Scientist: The target is a Geomonas sulfurtransferase: MEPKELLERMKRNKGPVIVDVRTGLEFRRGHICGAHHAPTWKIFLGLAKLPADRGTELVVTCEHGPRAQITQKILHSRGYHNVTLLSGHMAGWRRSGMPVVK

The starting nanobody, numbered sequentially along its chain, is: EVQLLESGGGLVQAGDSLRLSCAASGRTFNIAAMGWFRQAPGKEREFVAAISLDDGDTYYADSVKGRFTISRDNAKNTVYLQMNSLKPEDTAIYYCAAFSEYLDRRTNTNRPSLYWGQGTQVTVSS

Predicted structure:
């Protein structure tokens, strides 16, 4: 999902659930408004609080891509079939001048 | 590198308590969580408990909720598993685990790693 599309959908209250899999420190230094923090260790252990409806639209982001790609595969194996990645992740989000919150 | 050393296992009777300890050493600054898994003979390793070193939140498998408590020593990289009301089905090798998220500056990525201890045997007789 492209950053501009995500931001537009968020402004219209039509956004997906945003899943940020970065570390706690990375998340606290700035994240997308409304993002759900689910660090990779919680994803790996099955401890992340995810929507009970497995059809829920999820957009997964990390800093550069690799953590989000692994997360997508794990979530697919657990029945979450509506999972896409944020193009460019948080590095791309910031490069595009998109807003963050702390 | 993170090294984990478990201690506190042993042979006890059903209803008894044990306290396991796990000391982490090496590159411990990036440990995000520590926890315990166990493996009974012929079974897969299963999750028991975890504690976030970021916020102190704790997590438990359903089979141990209310009987086991995970805690940490804030002055050291040590976690504990207090196991109360032990049952024969708790018999297993208990492994300490640490989830480390080390930033690799060459790739500008966090490199997640899961480290294991060598295990400590807990045996609960009826």
């Amino acid at each position: 999902m492209e950053p501009k599309e995500l931001l537009e959908r968020m402004k219209r209250n039509k956004g997906p659930v945003i899943v940020d899999v970065r570390t706690g420190l990375e998340f606290r230094r700035g994240h997308i408004c409304g993002a759900h923090h689910a660090p990779t260790w919680k994803i790996f252990l099955g401890l992340a609080k995810l929507p009970a409806d497995r059809g829920t639209e999820l957009v997964v982001t990390c800093e550069h891509g690799p953590r989000a790609q692994i997360t997508q595969k794990i979530l697919h194996s657990r029945g979450y079939h509506n999972v896409t990645l944020l193009s460019g992740h948080m590095a791309g989000w910031r490069r595009s001048g998109m807003p963050v919150v702390k | 590198e993170v090294q984990l050393l478990e201690s506190g296992g042993g042979l006890v009777q059903a209803g008894d308590s044990l306290r396991l300890s796990c000391a982490a050493s090496g590159r411990t600054f990036n440990i995000a969580a520590m926890g315990w898994f166990r493996q009974a003979p012929g079974k897969e390793r299963e999750f028991v408990a975890a504690i976030s070193l970021d916020d102190g939140d704790t997590y438990y498998a359903d089979s141990v909720k209310g009987r086991f408590t995970i805690s940490r020593d804030n002055a050291k990289n040590t976690v504990y598993l207090q196991m109360n009301s032990l049952k024969p089905e708790d018999t297993a090798i208990y492994y300490c685990a640490a989830f480390s998220e080390y930033l690799d500056r060459r790739t500008n990525t966090n490199r997640p790693s899961l480290y294991w201890g060598q295990g400590t045997q807990v045996t609960v007789s009826s």

How does it sit?

Colleague: The binder's A33, S52, Y59 and F99 gather around the target's W41, on a helix. Framework residues F37 and F47 meet target L45 and L47, CDR2's D54 pairs with R28, and CDR3 reaches H64 and R67. All structures and outcomes here are model predictions, untested by experiment.

Scientist: Taking each step against the best design so far, is the Y59F+N110I nanobody a tighter or looser binder?

Colleague: Neither; predicted affinity is about the same, so the start stays. In CDR2, F59 still covers target W41, K42 and L47 but lacks the hydroxyl to bond with K42. In CDR3, I110 touches R67 without asparagine's hydrogen bond. Those bonds seem dispensable here.

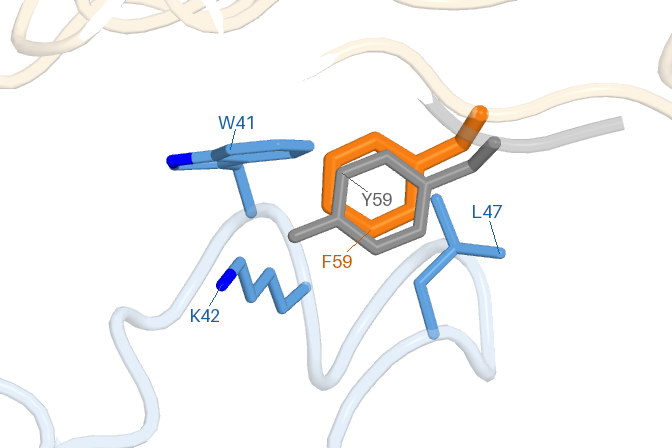
Y59F beside target W41, K42 and L47, with the old side chain gray, the new orange and target residues blue. Each close-up shows one of several predicted models, with close polar atoms joined by dashes; the text goes by what most predictions agree on, which may be fewer bonds.

Scientist: Is A32R, in CDR1, harmful or helpful?

Colleague: Helpful in the prediction, so it is kept. Alanine only grazes target W41, and arginine finds no lasting partner. The pose shifts: binder A50 meets W41, D55 bonds to G24's backbone, and D54 trades its R28 salt bridge for contact with T23. The benefit is presumably indirect.

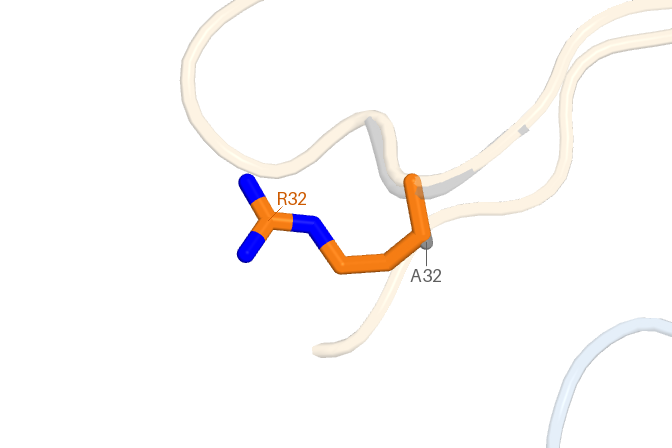
A32R, with the old binder laid onto the new pose and no target residue close enough to draw.

Scientist: Would P112V, in CDR3, make the binder better?

Colleague: Probably, yes, and it carries forward. Both residues lie against the target's hydrophobic F44 and I70, while binder D55 and E101 lose polar links to R28 and T40. Valine may fit better or free the backbone, but the contacts don't settle it.

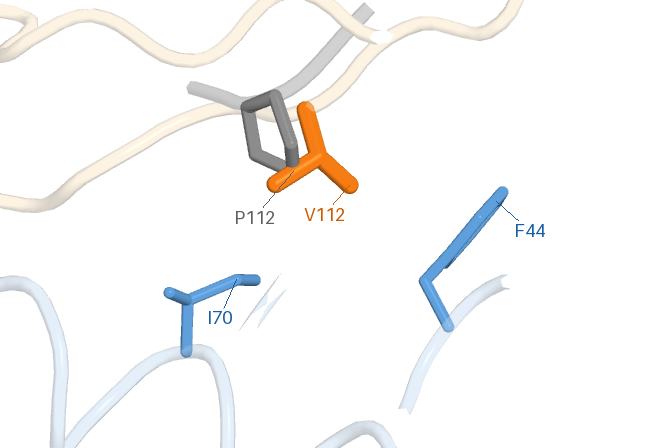
P112V beside target F44 and I70.

Scientist: Does T109R, also in CDR3, improve binding?

Colleague: No, predicted binding stays about the same, and T109 remains. Threonine has no stable contact in this pose, and arginine brings positive charge near the target's positive K73, an unlikely partner.

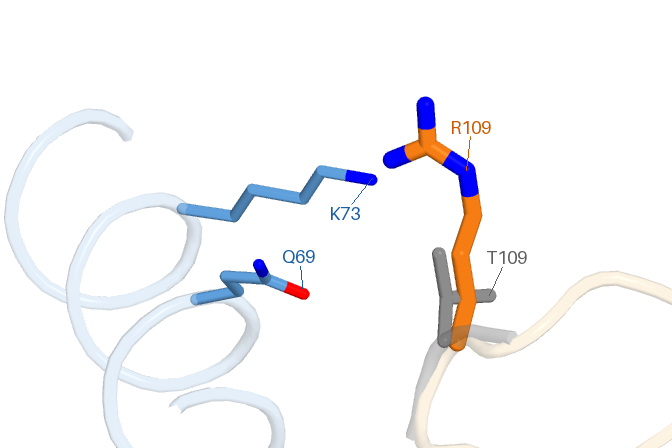
T109R near target Q69 and K73.

Scientist: Is Y59E+F99Y tighter or looser?

Colleague: Tighter, as modelled, and it becomes the best design so far. E59 stays against target W41 and adds a salt bridge to K42, where binder D57 joins it, leaving R28. CDR3's Y99 retains W41 and F44 but loses T40, and binder N110 gains a hydrogen bond to Q69. Two acids around a lysine could explain the gain, though neither mutation is isolated.

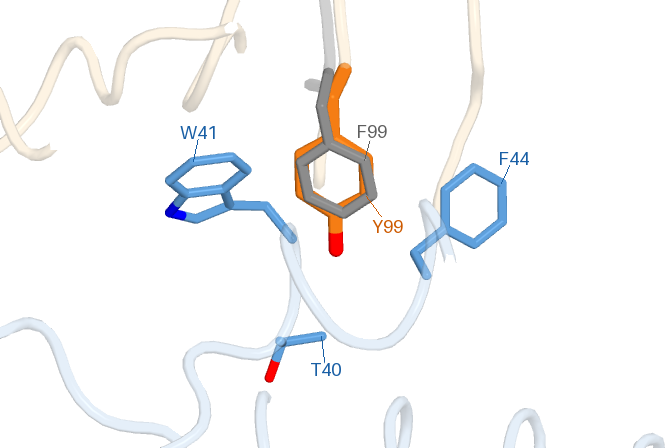
F99Y beside target T40, W41 and F44.

Scientist: Does R111K+L114P, in CDR3, help or harm the complex?

Colleague: It is predicted to do great harm and is dropped. R111 only brushes target I70, and lysine holds nothing steadily. L114 covers F44 and L45, whereas proline reaches only F44. Lost hydrophobic cover or a constrained backbone may be responsible, but K111 could contribute.

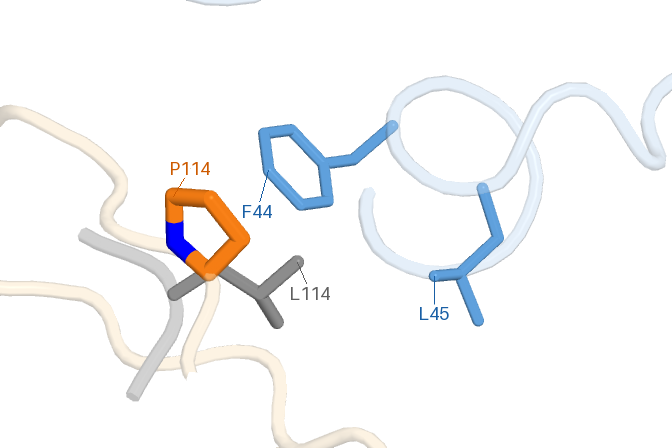
L114P beside target F44 and L45.

Scientist: Would T58N+N110D be an improvement?

Colleague: Probably not; it looks worse, so neither stays. CDR2's position 58 skims the target either way. D110 keeps P66 and I70 and touches R67, but forms no salt bridge and loses the Q69 bond. An unpaired charge there may be costly.

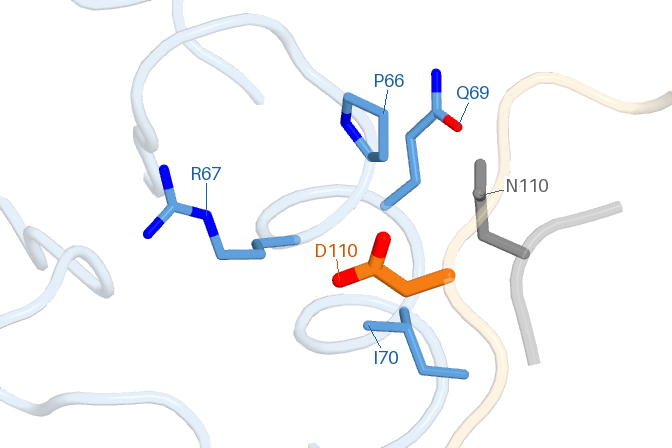
N110D among target P66, R67, Q69 and I70.

Scientist: Does D55S+V112L strengthen binding?

Colleague: No, computed binding is about level, and the pair is set aside. Serine gives up aspartate's bonds to the target backbone at G24 and L25, merely touching G24. Leucine meets F44 and I70 as valine does, and binder D57 switches from K42 to R28. The effects may be small or may cancel.

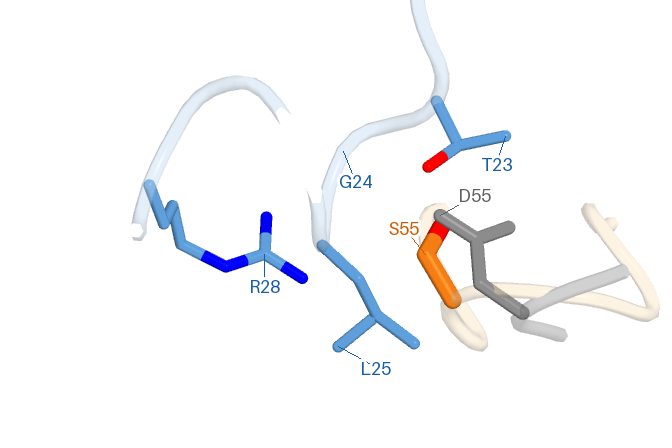
D55S near target T23, G24, L25 and R28.

Scientist: Tighter or looser with E59Q+Y99W?

Colleague: Far looser, by prediction, so E59 and Y99 remain. Glutamine hydrogen-bonds to target K42 and L47's backbone, but loses the salt bridge and W41. Tryptophan still meets W41 and F44. The missing charge, the bulkier ring or both could be responsible.

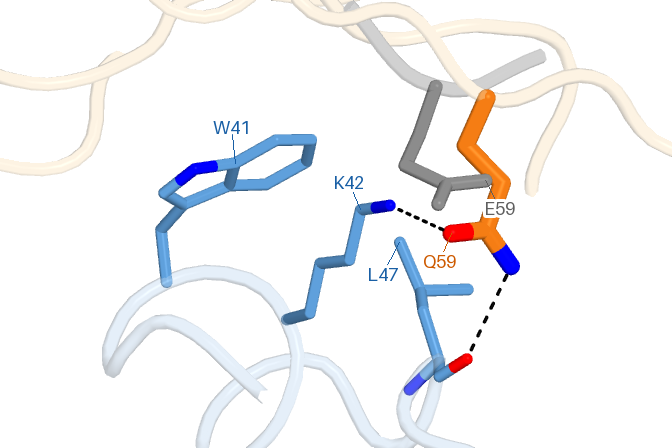
E59Q beside target W41, K42 and L47.

Scientist: Is D57S, in CDR2, helpful or harmful?

Colleague: Harmful in the model, so D57 stays. Its salt bridge to target K42 disappears, and serine scarcely reaches W41. Binder E59 also loses close contact with W41 and K42. Although binder D55 picks up R28, this single mutation suggests the acid facing K42 matters.

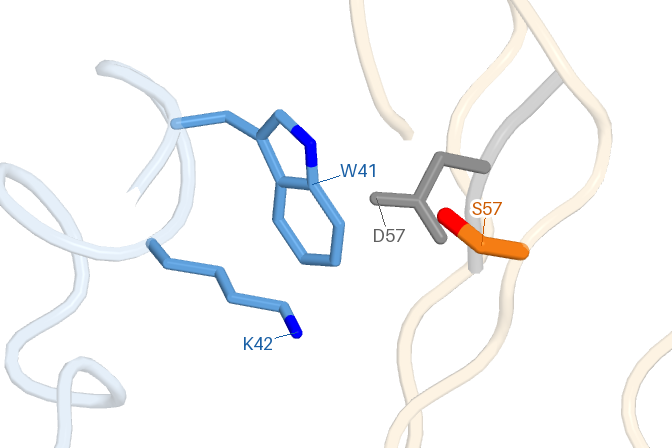
D57S near target W41 and K42.

Scientist: Would D55S+E101D make a better binder?

Colleague: Probably not; it looks worse and is discarded. S55 again loses the backbone bonds, and binder D57 leaves K42 for R28. In CDR3, the shorter D101 bonds to target T40 but gives up glutamate's contact with I70. Since D55S was tolerated alongside V112L, the shortening is suspect, though unproven.

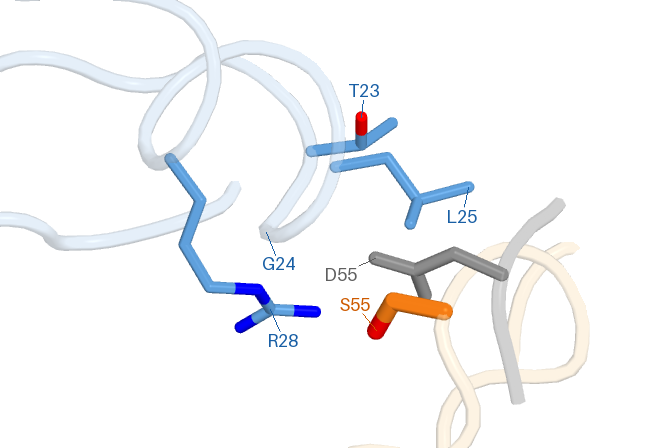
D55S beside target T23, G24, L25 and R28.

Scientist: Does D57N+L114M bind better?

Colleague: No, it is expected to bind far worse, and both are dropped. Neutral asparagine loses the salt bridge to target K42, while methionine retains leucine's partners, F44 and L45. Losing the charge fits the D57S result, but methionine may add to the damage.

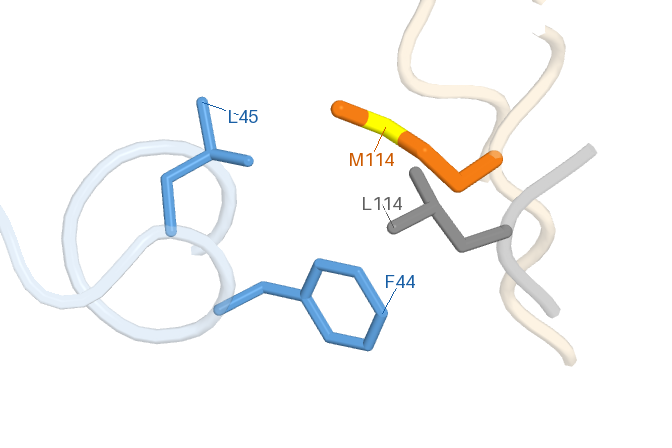
L114M beside target F44 and L45.

Scientist: Is T109S+V112R the tighter or the looser binder?

Colleague: Much looser in the prediction, so nothing carries forward. Position 109 stays marginal, brushing target P66 instead of K73. R112 still contacts F44 and I70, but placing a charge against that greasy surface is plausibly expensive. Binder A50 also loses W41.

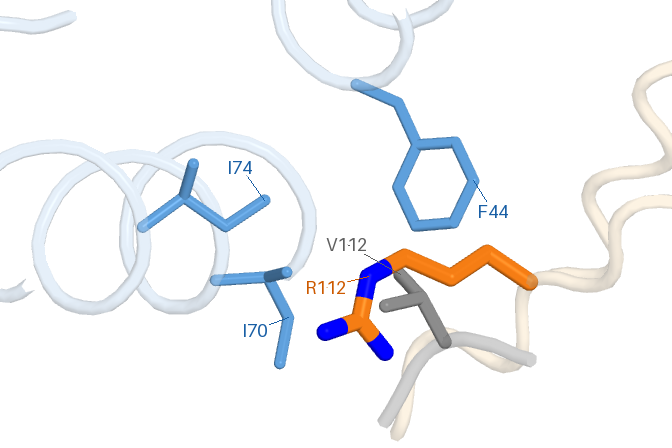
V112R beside target F44, I70 and I74.

Scientist: Is Y99F+V112Q harmful or helpful?

Colleague: Helpful, the model says, making it the best design so far. F99 regains target T40 alongside W41 and F44, and uncharged Q112 keeps F44 and I70. Binder E101 bonds to T40 and D55 pairs with R28, though both links also appear in poorer variants. Neither mutation can take sole credit.

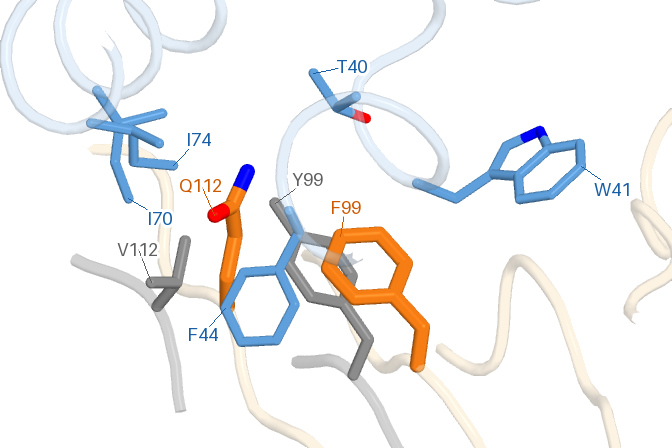
Y99F+V112Q near target T40, W41, F44, I70 and I74.

Scientist: Would E59Y+Q112I improve the binder?

Colleague: Probably not; it looks far worse, so E59 and Q112 stay. Tyrosine touches target W41 and K42 but loses L47 and the salt bridge, and binder D57 abandons K42 too. Isoleucine retains F44 and I70, so the unpaired lysine seems the likelier cause.

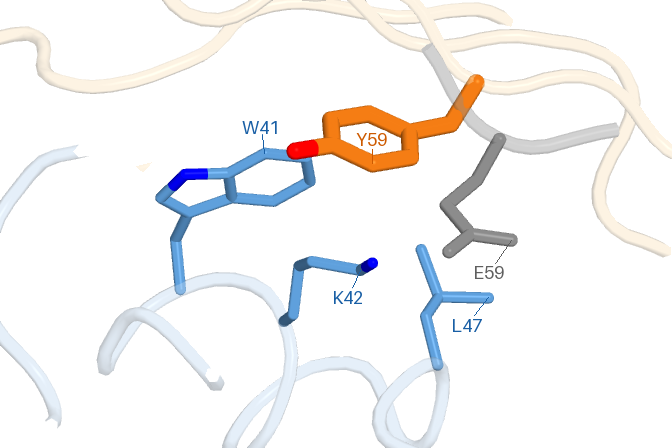
E59Y beside target W41, K42 and L47.

Scientist: Does F99L raise binding?

Colleague: No, predicted binding falls, and F99 is retained. Leucine reaches target W41 and F44 but not T40, and binder E101 loses close contact with T40 and R67. A flat ring probably suits this aromatic patch better.

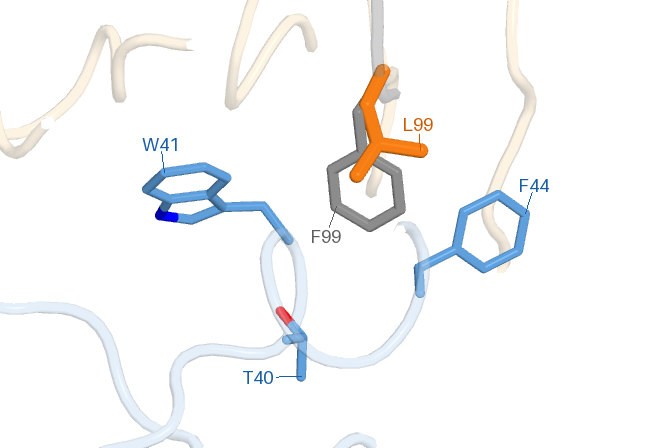
F99L beside target T40, W41 and F44.

Scientist: Which design is best overall?

Colleague: The one carrying A32R+Y59E+P112Q, predicted to be far better than the start, with a confidently modelled interface: EVQLLESGGGLVQAGDSLRLSCAASGRTFNIRAMGWFRQAPGKEREFVAAISLDDGDTEYADSVKGRFTISRDNAKNTVYLQMNSLKPEDTAIYYCAAFSEYLDRRTNTNRQSLYWGQGTQVTVSS

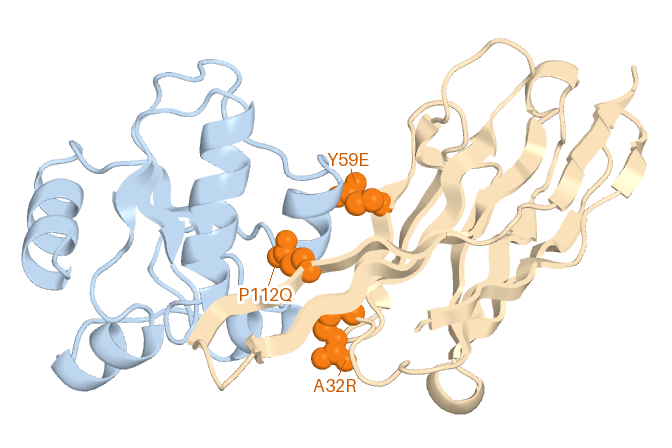
The final complex, with the target pale blue, the binder pale orange and side chains differing from the start as orange spheres.

Scientist: What does this target want from a binder?

Colleague: The predictions favor hydrophobic cover for its W41, F44, L45 and I70, with acids facing its nearby positive charges. On the binder, that means phenylalanine at 99 against W41 and F44, leucine at 114 over F44 and L45, and D57 and E59 paired with K42. D55 meets R28, though it seems less essential, and E101 bonds to T40. Position 112 suits an uncharged residue such as glutamine or valine against F44 and I70. R32 is favored despite having no steady partner.

The predictions argue against removing D57's charge or putting leucine at 99. Less certainly, because these came in pairs, they discourage neutralizing E59, shortening E101, and introducing tryptophan at 99, aspartate at 110, arginine at 112 or proline at 114.